The target was a tetratricopeptide repeat protein from Clostridiaceae. Its binding site was mostly helical, with a strip of hydrophobic side chains near the N-terminus and a more mixed, partly charged surface alongside.

Target sequence: MSIKKSIDDLGKLFGKTVLENDKNIDAEKIGSTDLFKIILNKLFHEGNYDKAEDLIFEELEKNDSPEVYEIAMEFYNALLQKSDEELNESNFSREEIYQGLDDIKKFETN

Starting minibinder, 89 residues long: SPEVNRLIDETFELLLKASRVAEKIDESKLKARDIADVREAARLISEIKALIIELGQPGLTTQQKISILNSIIAKLRRLIEVDERILNN

The binder's three helices gathered around the target's Ile7, Leu10 and Phe14, with helix 1 supplying most of the interface. Each variant was compared with the parent, meaning the best design up to that point. All structures and effects on binding described here came from computation rather than experiment.

The first variant combined A18Y and E23M in helix 1, where Ala18 rested against the target's Ile7 and Glu23 against its Lys4. The predicted interaction with the target suffered badly. No reliable binding pose emerged. A tyrosine may have been too big for the alanine's space, but the two mutations could not be judged separately.

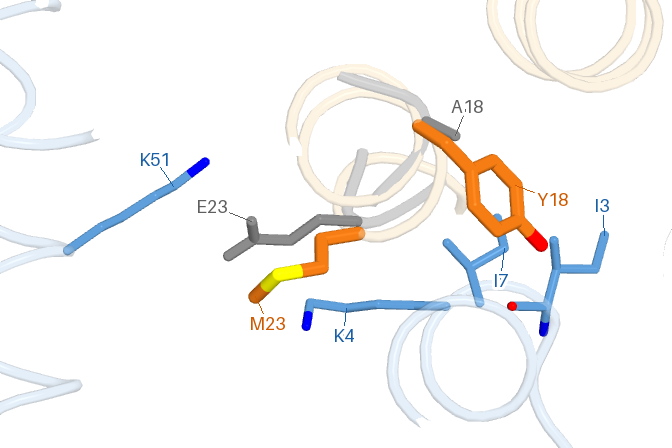
A18Y and E23M laid onto the parent's pose near target Ile3, Lys4 and Ile7, with old side chains gray, new ones orange and target residues blue. Here and below, any dashes link polar atoms that lie close in one sampled model; the text counts only contacts that most of the models share.

D34E lengthened an acidic side chain in the binder's helix 2 that had no consistent contact with the target. When it went in, predicted affinity rose, and the variant became the parent. Glu34 made no lasting contact either, so the contacts did not explain the gain.

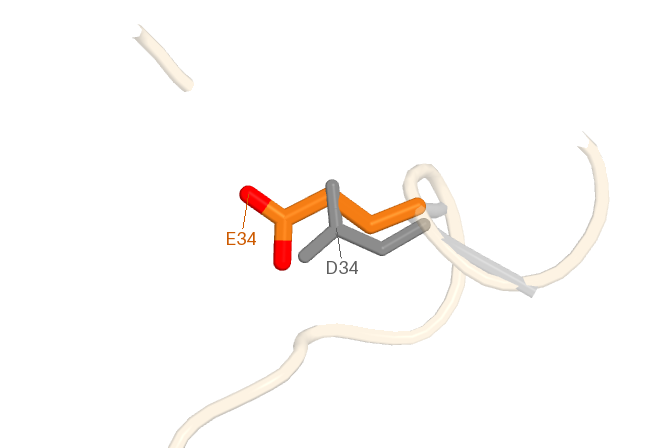
D34E, with the old binder laid onto the new pose and no target residue near enough to draw.

Next came V4P and D9L, both in helix 1. Val4 had no regular partner, while Asp9 formed a salt bridge with the target's Lys42 but also sat near its like-charged Glu46. After these mutations, computed affinity was higher, and both were carried forward. Pro4 stayed out of the interface, and Leu9 settled against target Lys37 and Ile38. The binder's Asn5 and Ile8 also reached that isoleucine, and its Phe12 reached target Asn41. Trading a charge for hydrophobic packing plausibly helped, though the proline could have contributed too.

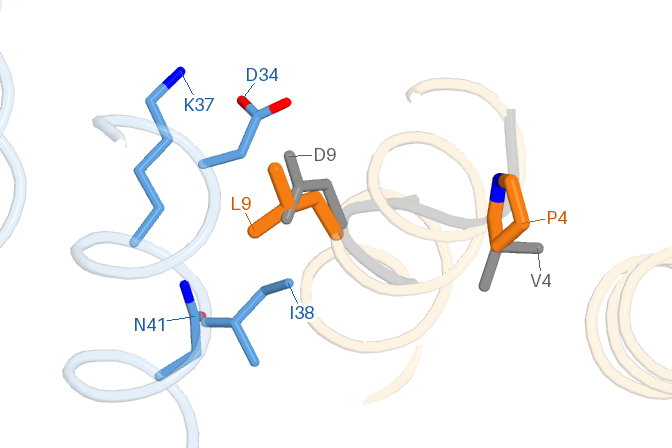
V4P and D9L, with the old binder laid onto the new pose beside target Asp34, Lys37, Ile38 and Asn41.

F12Q replaced a helix 1 ring that spanned both parts of the site, touching target Phe14, Gly15 and Val18 on one side and Asn41, Lys42 and His45 on the other. Following this mutation, the binder was predicted to bind less tightly. Gln12 lay against target Phe14, Ile38 and Asn41, hydrogen bonding to Asn41 and the Ile38 backbone, while binder Leu16 picked up target His45. The new hydrogen bonds apparently could not repay the loss of broad aromatic packing.

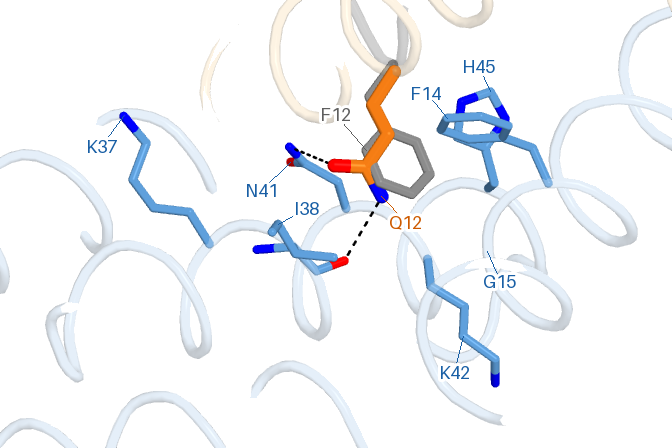
F12Q among target Phe14, Gly15, Ile38, Asn41, Lys42 and His45.

Another variant paired F12I, at the same bridging position, with L79G, which removed a helix 3 side chain touching target Ile7. Modelled binding after the pair was weaker. Ile12 met target Phe14, Ile38 and Asn41, Gly79 had no stable contact, and the binder's Asn5 and Leu9 both let go of target Ile38. Isoleucine's shorter reach or glycine's tendency to destabilize helices could have been responsible.

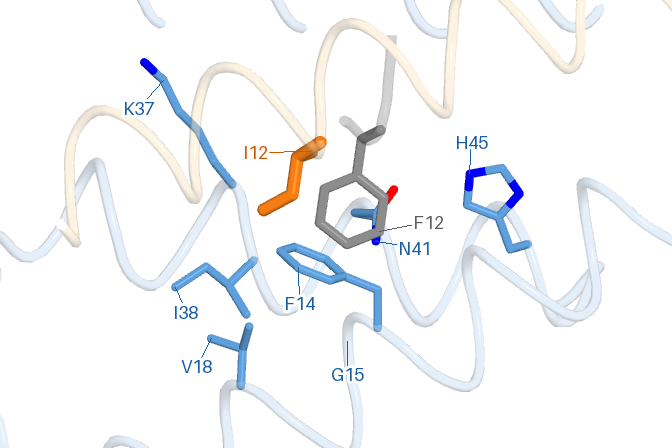
F12I with target Phe14, Val18, Ile38, Asn41 and His45.

A22E and I52H were tried together. Ala22 in helix 1 sat against target Ile3 and Lys4, and Ile52 in helix 2 against target Leu10, Leu13, Phe14 and Thr17. The computed interaction suffered greatly, and the binder could not be placed with confidence. Both mutations brought polar groups into closely packed, largely nonpolar spots, so either might have disrupted the fit.

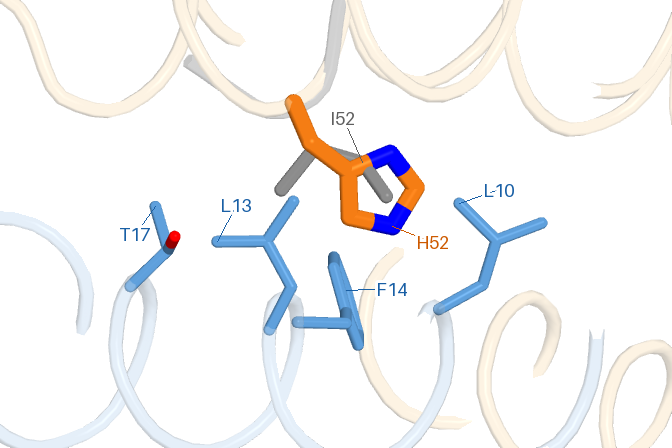
I52H with target Leu10, Leu13, Phe14 and Thr17.

I52T changed that same isoleucine alone, at its seat beside the target's hydrophobic strip. With threonine in the binder, predicted affinity roughly held, and the parent stayed as it was. Thr52 kept target Leu13, Phe14 and Thr17 but lost Leu10. Threonine branches at its beta carbon just as isoleucine does, which may have preserved enough of the shape.

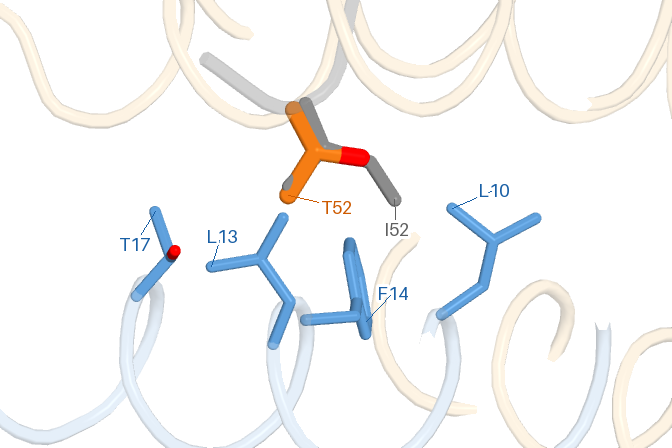
I52T with target Leu10, Leu13, Phe14 and Thr17.

F12E put an acid in place of the binder's ring between target Phe14 and His45. When it was introduced, predicted affinity fell. Glu12 touched only target Phe14 and Asn41. Binder Leu9 gained target Asp34 and binder Leu16 gained target His45, but Asn5 and Leu9 lost the target's Ile38. Taken with the glutamine and isoleucine variants, this suggested that the position needed a large, flat, hydrophobic group.

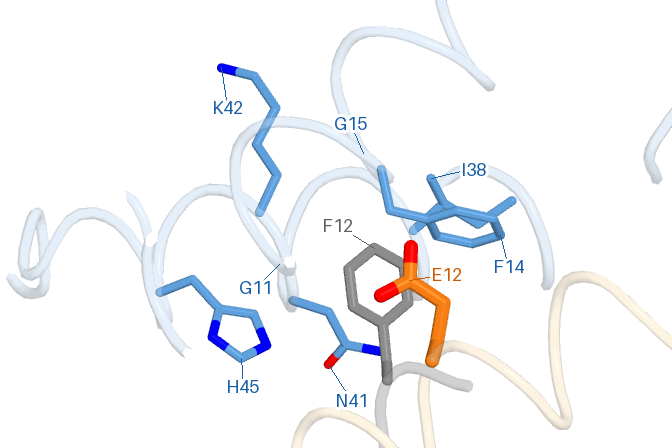
F12E among target Phe14, Ile38, Asn41, Lys42 and His45.

L79Q made the helix 3 residue next to target Ile7 polar. After this mutation, computed affinity was about the same, and the parent kept its leucine. Gln79 only grazed target Ile3 and Ile7, so close packing from this position probably mattered little.

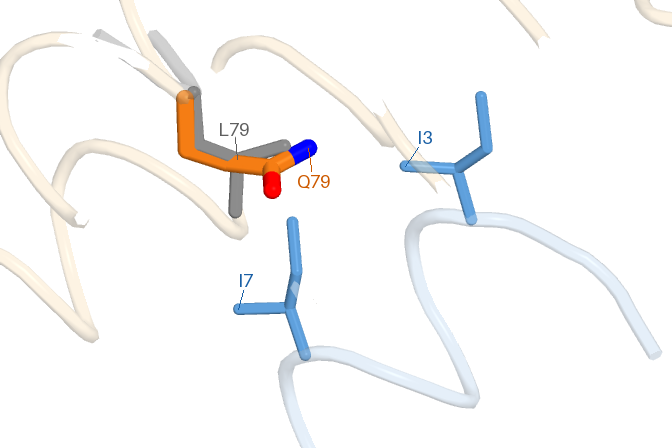
L79Q near target Ile3 and Ile7.

T11V and A18M altered two helix 1 residues, Thr11 against target Phe14 and Ala18 against target Ile7. With both present, the binder's modelled hold loosened sharply. The new side chains kept those partners, and binder Leu9 gained target Asp34. However, the binder's Asn5, Phe12 and Leu15 lost the target's Ile38, Lys42 and Leu10, respectively. Methionine may have wedged the helices apart, which would fit the earlier variant containing A18Y, although position 18 was never changed alone.

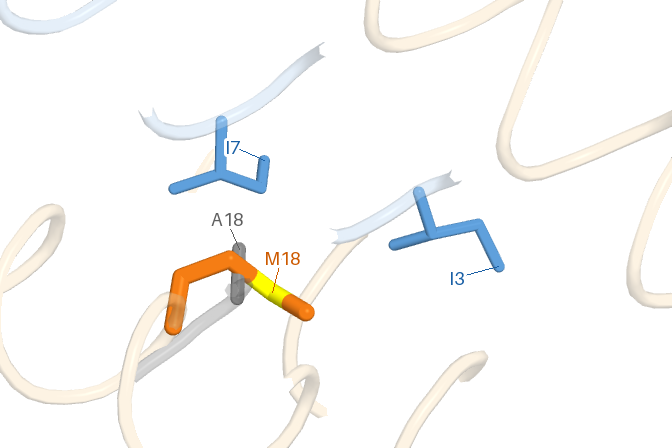
A18M near target Ile3 and Ile7.

I8K placed a positive charge in helix 1, where isoleucine had touched target Phe14, Val18 and Ile38. Following this mutation, the binder was expected to bind less tightly. Lys8 still reached Phe14 and Val18, while target Ile38 lost this partner and met binder Phe12. The likely cost was holding a charged group in hydrophobic surroundings.

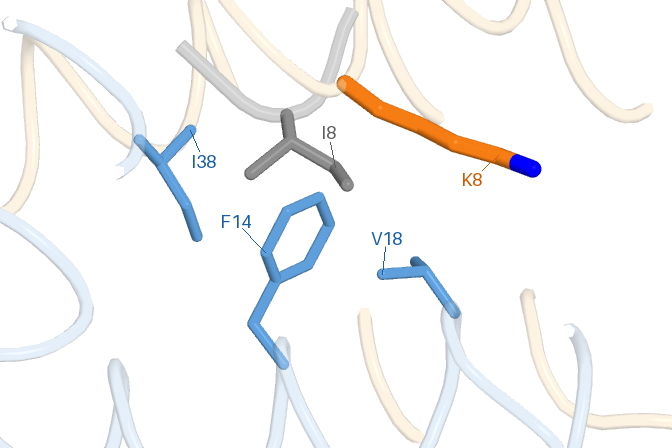
I8K with target Phe14, Val18 and Ile38.

I8F offered the same three target residues an aromatic ring in place of the isoleucine. Predicted binding after I8F was stronger, and this variant became the parent. Phe8 lay against target Phe14 and Val18, and binder Phe12 gained a backbone hydrogen bond to target His45. Target Thr17 switched partners from binder Ile52 to Leu55. Since both lysine and phenylalanine gave up target Ile38, the difference probably came from how well a large nonpolar ring suited the remaining patch.

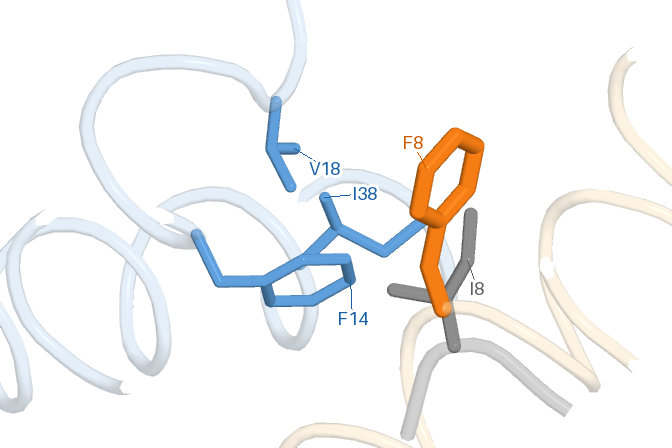
I8F with target Phe14, Val18 and Ile38.

I52L moved the branch point of the helix 2 side chain that now touched target Leu10, Leu13 and Phe14. The modelled interaction suffered severely. Leu52 had the very same partners, so the contacts offered no explanation. Given that threonine had been tolerated in the previous parent, beta branching may have mattered more here than hydrophobicity.

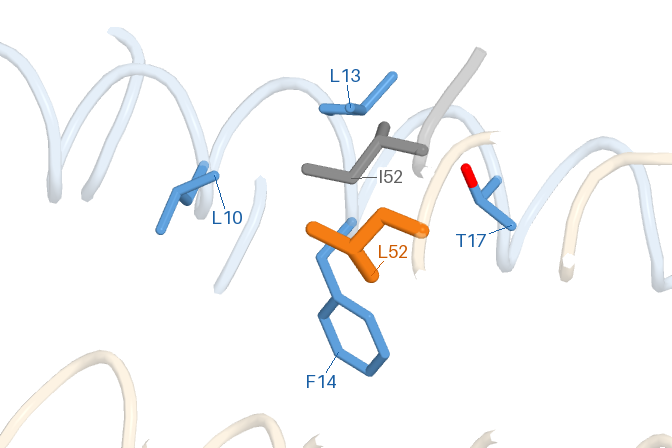
I52L with target Leu10, Leu13 and Phe14.

L69H swapped out the helix 3 leucine that leaned on target Phe14. When histidine went in, predicted affinity fell steeply. His69 still touched Phe14, but helix 1 contacts shifted: Asn5 moved from target Ile38 to Ile30, Phe8 reached target Ile25, and Ser19 lost a hydrogen bond to target Lys4. A polar ring may have unsettled the hydrophobic cluster and changed how the binder sat.

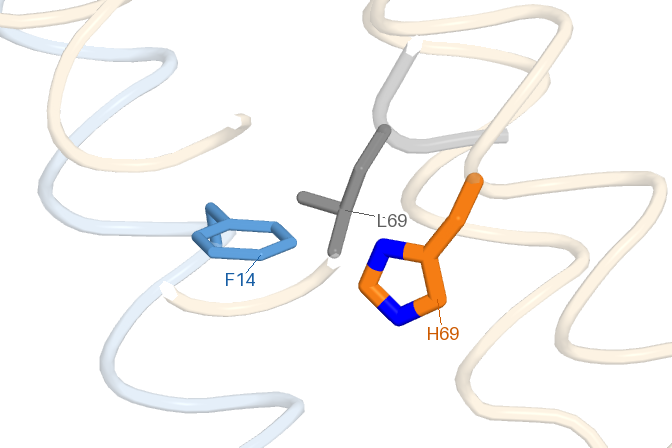
L69H beside target Phe14.

I45W enlarged a helix 2 residue nestled against target Ser6, Ile7 and Leu10. After this mutation, computed affinity was far lower. Trp45 kept Ser6 and Leu10 and hydrogen bonded to the Ser6 backbone, but it lost Ile7. The indole was probably too bulky to sit where isoleucine had.

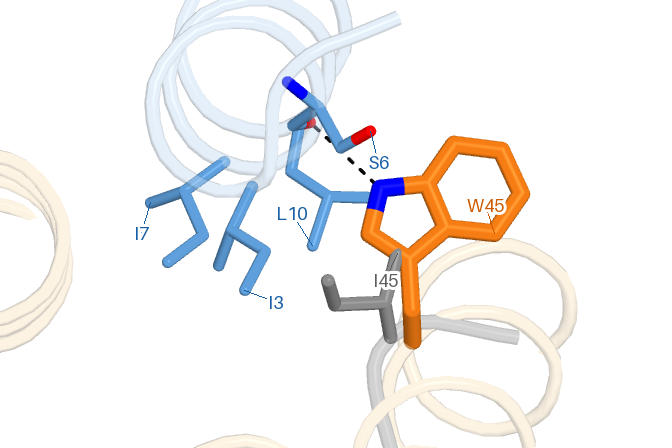
I45W with target Ile3, Ser6, Ile7 and Leu10.

L9Y revisited the helix 1 leucine lying against target Lys37 and Ile38. With tyrosine present, the binder's predicted hold loosened greatly. Tyr9 retained only Lys37. Binder Asn5 also lost target Ile38, and the hydrogen bonds from binder Phe12 to target His45 and from binder Ser19 to target Lys4 disappeared. Losses so far apart suggested that the larger ring had nudged the whole helix.

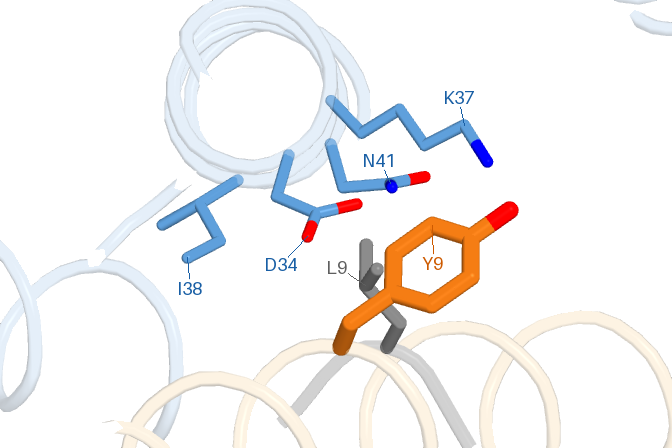
L9Y with target Asp34, Lys37, Ile38 and Asn41.

The best design overall was therefore the parent carrying V4P, I8F, D9L and D34E. Its interface was modelled with confidence, and its predicted binding was far better than that of the starting design.

Final sequence: SPEPNRLFLETFELLLKASRVAEKIDESKLKAREIADVREAARLISEIKALIIELGQPGLTTQQKISILNSIIAKLRRLIEVDERILNN

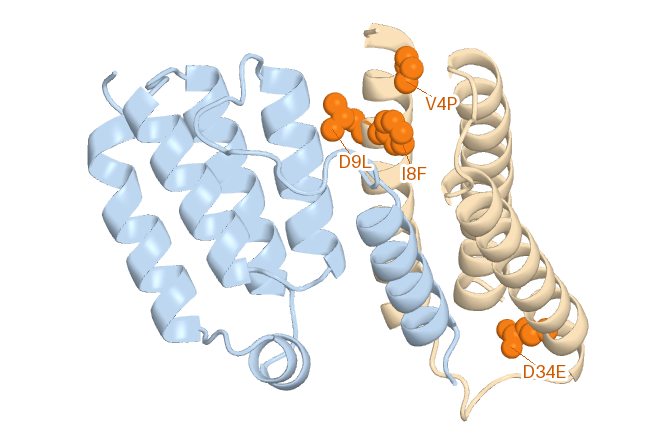
The whole final complex, with the target pale blue, the binder pale orange and the side chains that differ from the start as orange spheres.

For this target, the predictions favored a close hydrophobic fit along its Ile7, Leu10, Phe14 and Val18. On the binder, that meant phenylalanine at position 8, another at 12 to bridge across to target Asn41, Lys42 and His45, and leucine at 9 against target Lys37 and Ile38. They also favored isoleucine at 45, a beta-branched residue at 52 and leucine at 69. Small residues looked safest at 18 and 22, although that evidence came only from paired mutations. Binder Leu15 and the hydrogen-bonding Ser19 belonged to the interface but went untested, position 79 tolerated glutamine, and Glu34 helped for no visible reason.

The changes to avoid, by these predictions, were charged or polar side chains at binder positions 8, 12 and 69, bulky rings at 9 and 45, and even the seemingly mild switch to leucine at 52. New hydrogen bonds did not pay when they came at the expense of well-fitted hydrophobic packing.